The target is the HTH-type transcriptional regulator immR from Eubacteriales.

Target sequence: MFGERLAELRKLNDDTQQILADKIGFSVWAVRAWEQEKNLPPSDALLAICKLYGTSADYLLGLTDIDPSDEVRKQRQRLTEEEQNEMHRYEEYLLWKRKK

Starting nanobody, numbered sequentially along the chain: QVQLVESGGGLVQPGGSLRLSCAASGFSIGYGAHTWVRQAPGKGPEWIAVITFYGSIIRTDSTKGRFTISRDNAKNTLYLQMTSLKPEDTALYYCAKAYEDDGEFKIDYRGPGTQVTVSS

The predicted pose of the binder on its target:
Amino acid sequence: MFGERLAELRKLNDDTQQILADKIGFSVWAVRAWEQEKNLPPSDALLAICKLYGTSADYLLGLTDIDPSDEVRKQRQRLTEEEQNEMHRYEEYLLWKRKK
Amino acid sequence: QVQLVESGGGLVQPGGSLRLSCAASGFSIGYGAHTWVRQAPGKGPEWIAVITFYGSIIRTDSTKGRFTISRDNAKNTLYLQMTSLKPEDTALYYCAKAYEDDGEFKIDYRGPGTQVTVSS
């Protein structure tokens, strides 16, 4: 369960196992072992995964079927094309302003 | 192409302050773990501080309270603020991308370093 949910989230974010490892600051061997369910991540790695993907430890560990990150994705999918374009324009403005 | 380039070193008097910068390119400094390491002539490398992706900072006792690691994601830069500098702080200072393996931090890659010399 944990390994399947981690792999699904990783693929939804277009990350390879190596890229996930690099982003959270752990070895790729550790990420592979977690996805193969040879062991669970330590608590600091679990925290890093949750922070990276916007999910909860409860979801990853199977205590709930509700993925908080999925609700954000579903809400974006419900927006009209015009509304999505408006959000993208505003996001570009914020990013431009922050780089100044 | 992944690169780390340090700057801000130089000659400074005892008791002085200096801020080292480490500019990252080819990746975001906001991801992964990062560290400052120093090496004095004839000595082995000394890990000064590590900043992790999840916000923890781990510091060596010898410079704790005088040296502060930080990063600025918007500028893609890692910093080491040094205060109350002593002659024993004279060393080549380099930044590195690190990762945690079995509870131990290891270096992935590093920059060429910047020289800090503390002398009267």

All structures and outcomes here are a model's predictions, plausible but untested by experiment.

## Step 1: G32D

Can the binder's CDR1 take an aspartate through G32D? The mutant ranks far worse than its parent, the best design so far. G32 makes a backbone-to-backbone hydrogen bond with target K23, and such a close approach may leave no room for a side chain. With aspartate, the model cannot place the binder reliably.

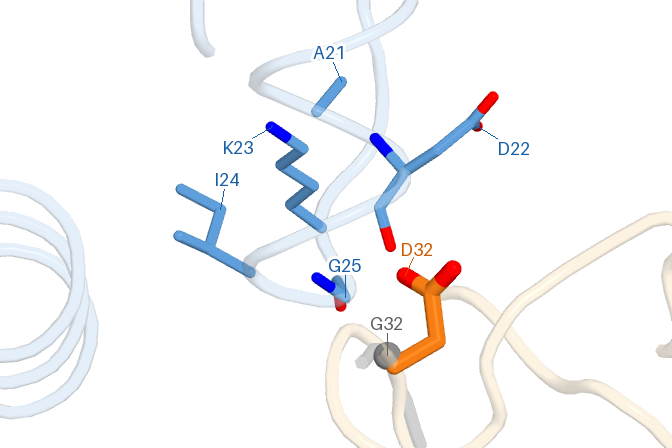
G32D overlaid on the parent's pose near target A21 to G25, with the old residue gray, the new one orange and the target blue. Here and below, any dashes link polar atoms that lie close in one sampled model; the text counts only contacts that most of the models share.

## Step 2: Y31R

What does Y31R do next door? The modelled interface deteriorates sharply. Y31 rests against target K23 and L52, whereas the arginine version has no dependable pose. A flexible, positive side chain is probably a poor partner for a lysine and a leucine.

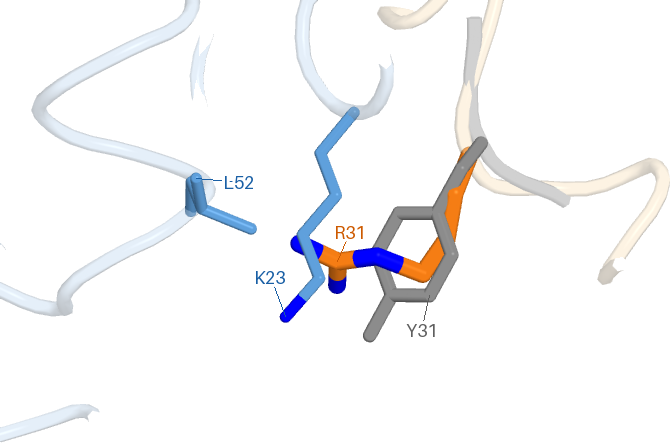
Y31R overlaid on the parent's pose beside target K23 and L52.

## Step 3: F53E

How does F53E fare in CDR2? It underperforms badly in silico, with no convincing placement. F53 nestles among target helix residues I24, A48, K51 and L52. Burying a carboxylate on this mostly nonpolar surface would likely cost it its water with little in return.

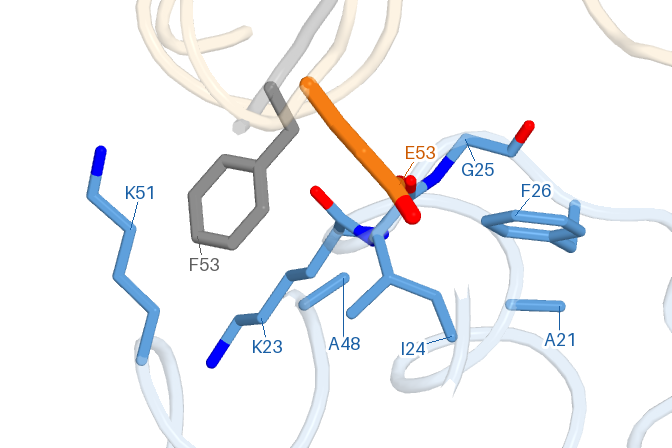
F53E on the parent's pose, with target residues including I24, A48 and K51.

## Step 4: K97H

What happens with K97H in CDR3? It ranks far worse, and the binder's position becomes uncertain. K97 donates a hydrogen bond to the backbone of target D22, which the shorter, mostly neutral histidine may be unable to reach.

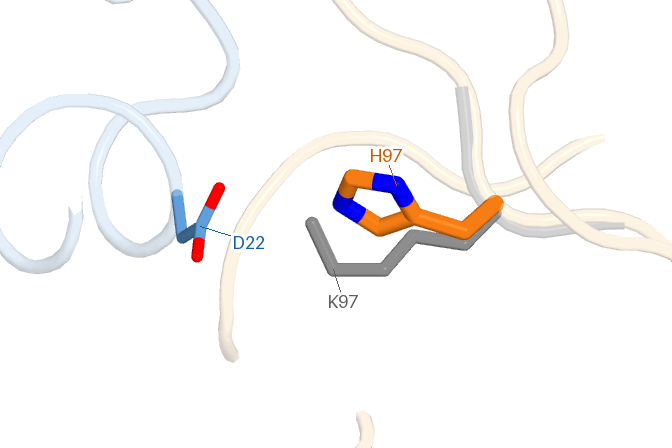
K97H superimposed on the parent's pose near target D22.

## Step 5: E100Y

Does an aromatic ring suit CDR3, as in E100Y? The design ranks worse. Like E100, the tyrosine lies against target F26 and forms backbone hydrogen bonds with G25 and S27. It also removes a negative charge near target D44, which ought to help, so the contacts leave this loss unexplained.

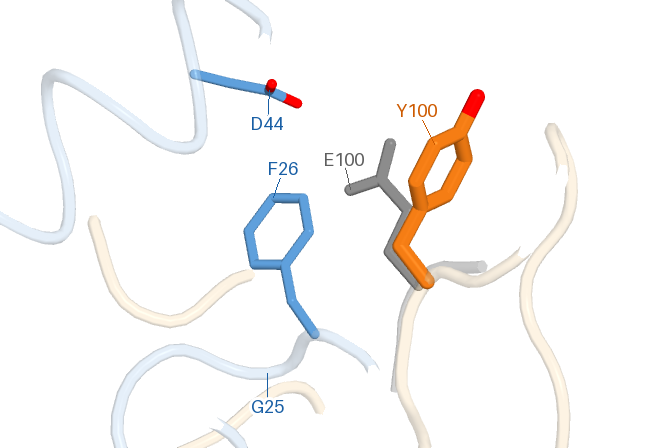
E100Y beside target G25, F26 and D44.

## Step 6: G32S

What about a small side chain in CDR1, with G32S? The modelled interface deteriorates severely. No trustworthy pose remains to support the backbone bond to target K23. Serine is neutral, so charge alone is unlikely to explain the aspartate result.

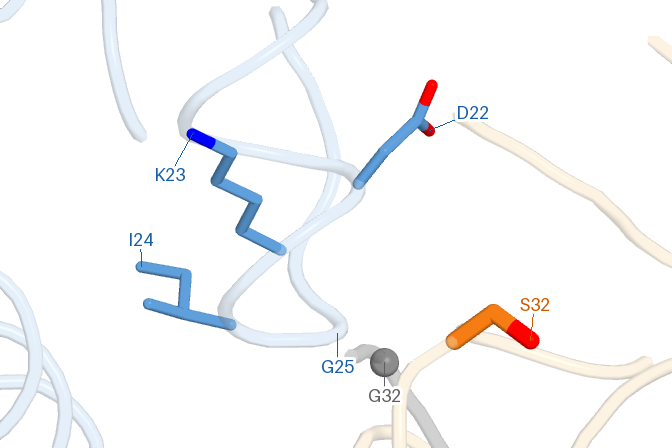
G32S with target D22, K23, I24 and G25.

## Step 7: Y31A

What comes of trimming CDR1 with Y31A? The mutant ranks far worse and cannot be positioned with confidence. Alanine is probably too short to cover target K23 and L52. Together with Y31R, this suggests that the tyrosine itself matters.

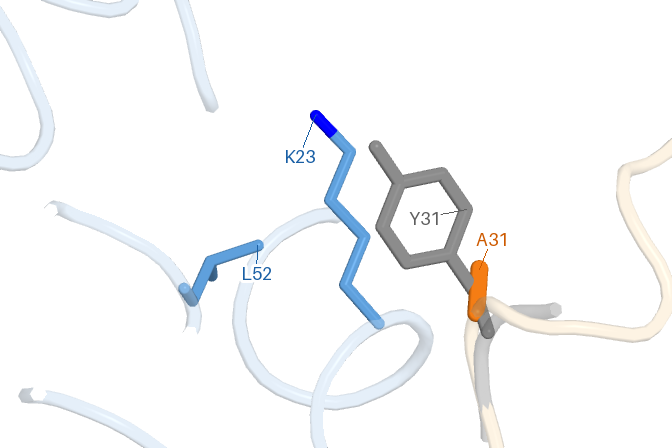
Y31A laid onto the parent's pose by target K23 and L52.

## Step 8: G32L

Is a hydrophobic residue, through G32L, any different? It too underperforms heavily in silico, leaving the pose unresolved. Leucine might seem a match for nearby target I24, but its bulk plausibly keeps the CDR1 backbone away from K23.

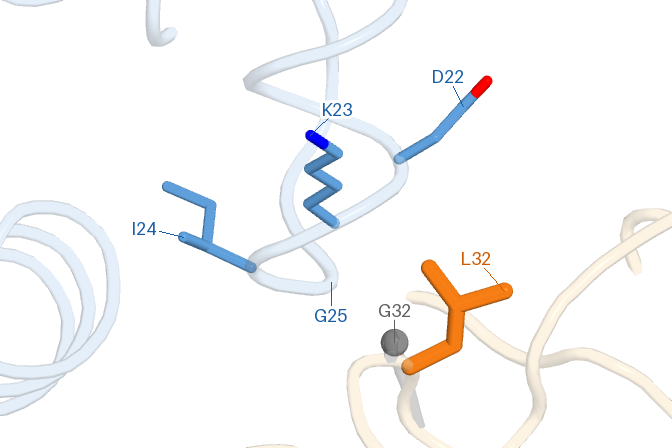
G32L on the parent's pose alongside target D22 to G25.

## Step 9: Y99H

How does CDR3 respond to a different ring, Y99H? It ranks about level with the parent, and tyrosine stays. Both rings lie against target G25, F26 and S27, suggesting that either can cover this loop. Binder D108 is no longer close to the like charge of target D22, without evident benefit.

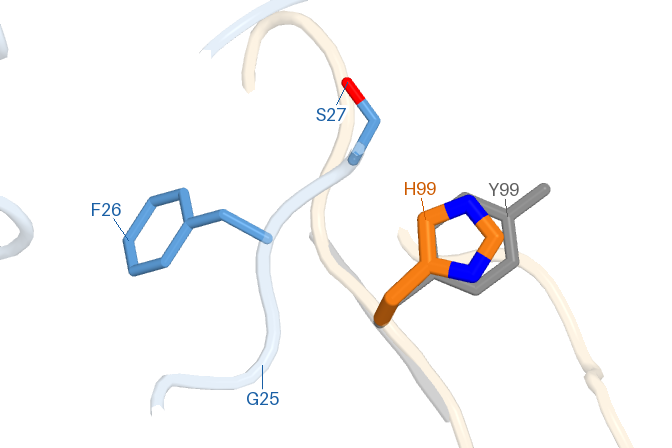
Y99H with target G25, F26 and S27.

## Step 10: E100T

Would a small polar residue serve, as in E100T? The modelled interface deteriorates. Threonine keeps the backbone bonds to target G25 and S27 and the contact with F26, while shedding the charge near D44. The contacts give no cause for the drop, but neutralizing this position is apparently not enough.

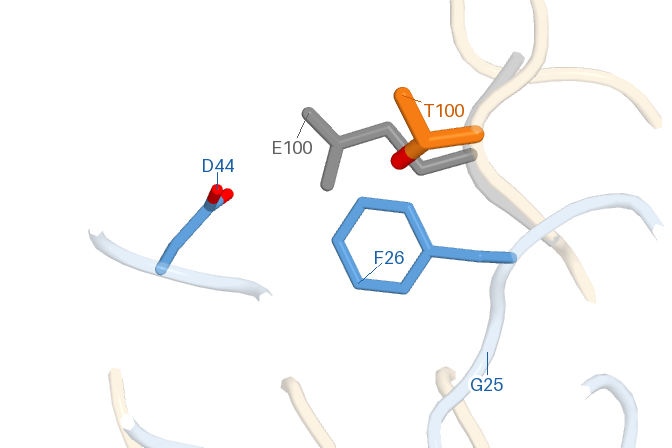
E100T near target G25, F26 and D44.

## Step 11: E100K

What if E100K reverses the charge? This mutant outperforms the parent in silico and takes its place. Lysine preserves the contacts with target G25, F26 and S27 and adds a salt bridge to D44. Turning repulsion into attraction, which neither neutral replacement does, is the likely gain.

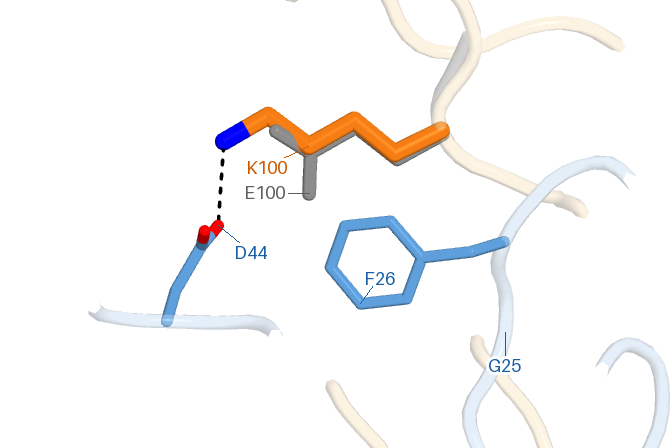
E100K alongside target G25, F26 and D44.

## Step 12: K100R

Can arginine stand in for that lysine, with K100R? It ranks worse, so K100 stays. Arginine makes the same contacts, including the salt bridge to target D44, so they do not explain the difference. Its broader tip may simply fit less comfortably.

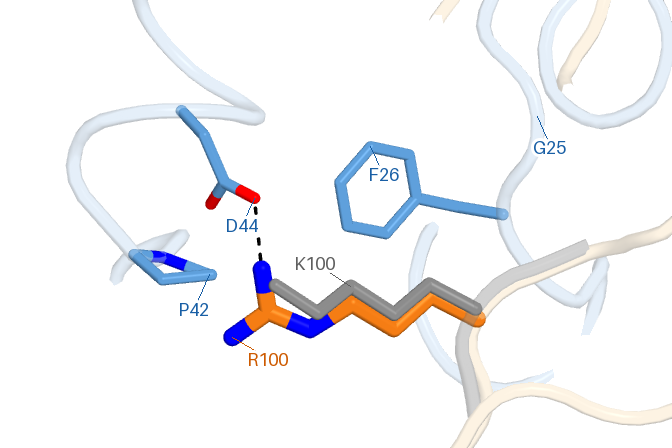
K100R among target G25, F26, P42 and D44.

## Step 13: G32R

How does G32R behave in this parent? It underperforms drastically in silico, and the model settles on no clear arrangement. Acidic target D22 is nearby, but any attraction seems outweighed by crowding where glycine bonds to K23.

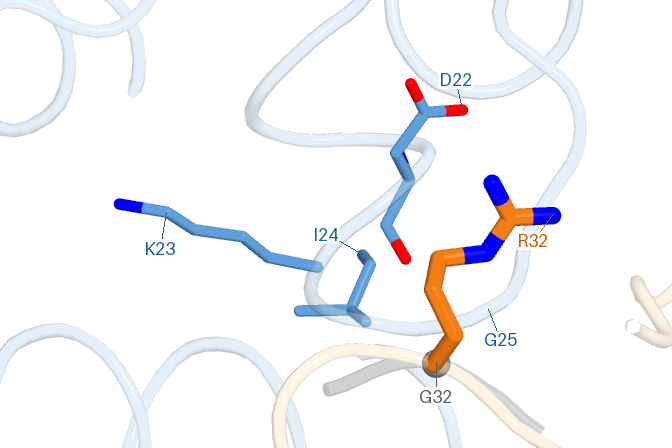
G32R overlaid on the parent's pose near target D22 to G25.

## Step 14: F53R

What does a positive charge bring to CDR2, through F53R? The modelled interface deteriorates greatly, with no credible pose. In this parent, F53 touches target I24, A48 and L52. Both charges fare badly here, pointing to a need for nonpolar packing.

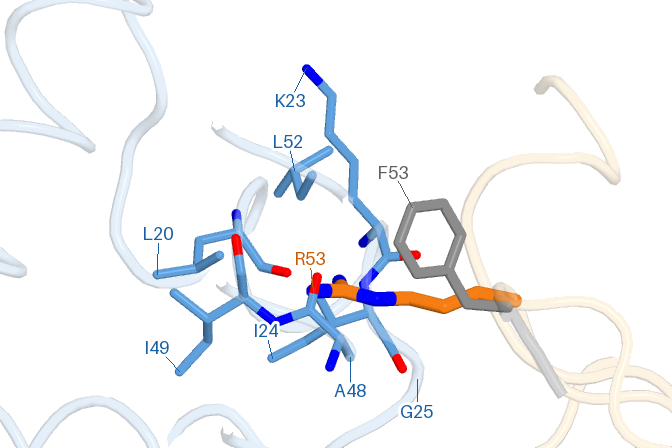
F53R on the parent's pose, with target residues including I24, A48 and L52.

## Step 15: Y54F

What follows when Y54F removes a hydroxyl from CDR2? The design ranks worse. Y54 contacts target D44, L47, A48 and K51, while phenylalanine keeps only L47 and K51. Binder F53 gains a backbone hydrogen bond to K51, apparently too little to compensate.

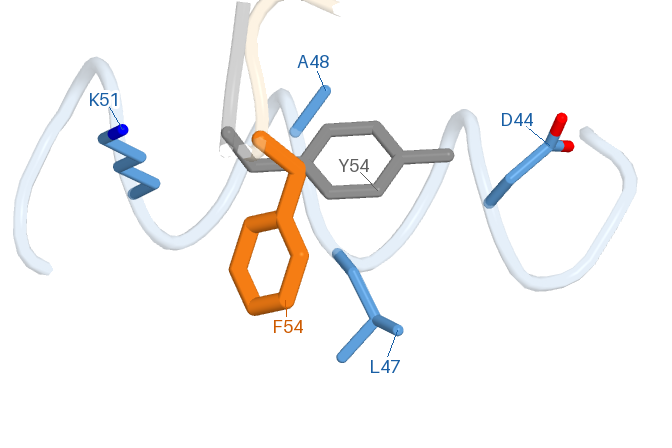
Y54F beside target D44, L47, A48 and K51.

## Step 16: Y54V

And if Y54V replaces the ring with a short branch? The modelled interface improves, and the mutation is kept. Valine gives up target D44 but retains L47, A48 and K51, while binder Y99 regains a contact with target G25. Since phenylalanine also loses D44, valine's advantage may lie in a compact fit that preserves A48.

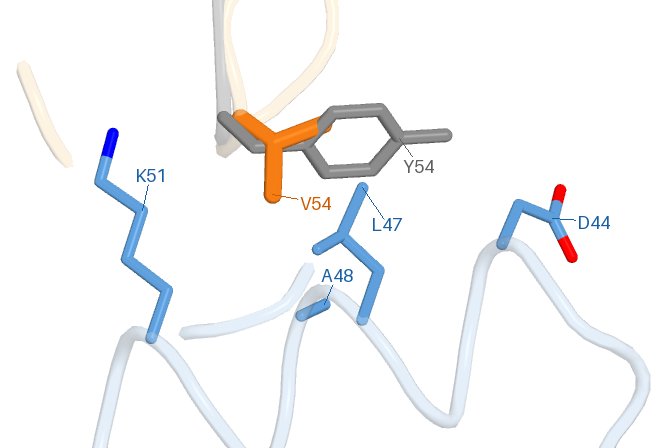
Y54V with target D44, L47, A48 and K51.

## What this target wants

The best design carries E100K and Y54V. It ranks far better than the start, and its interface is predicted with moderate confidence.

Final sequence: QVQLVESGGGLVQPGGSLRLSCAASGFSIGYGAHTWVRQAPGKGPEWIAVITFVGSIIRTDSTKGRFTISRDNAKNTLYLQMTSLKPEDTALYYCAKAYKDDGEFKIDYRGPGTQVTVSS

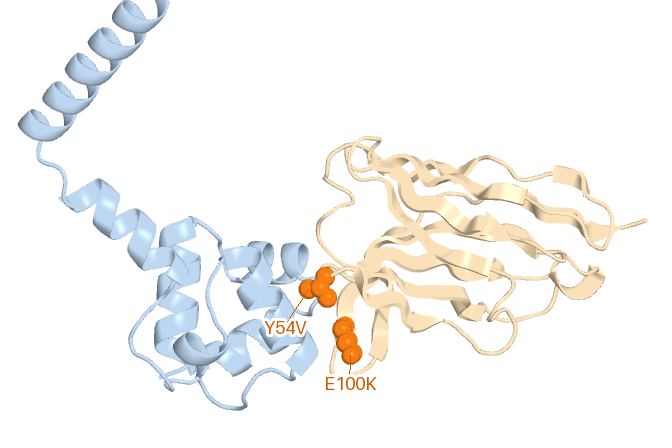
The final complex, with the target pale blue, the binder pale orange and the E100K and Y54V side chains as orange spheres.

Against the target's helices, the predictions favor nonpolar packing from CDR2: F53 on I24, A48, K51 and L52, and a compact V54 on L47, A48 and K51. In CDR1 they favor tyrosine at 31 and glycine at 32, both meeting target K23.

Along the target's G25 to S27 loop, they favor a ring at binder position 99 and backbone pairing at 100, where lysine also reaches target D44. Binder D101 hydrogen bonds to target S27 but is untested. At binder position 97, lysine is preferred to histidine, although its starting bond to target D22 is absent from the final model.

The changes to avoid, by these predictions, are adding a side chain at 32, removing the ring at 31 and placing a charge at 53. At 100, arginine and the neutral residues tried cost less, but none matches lysine.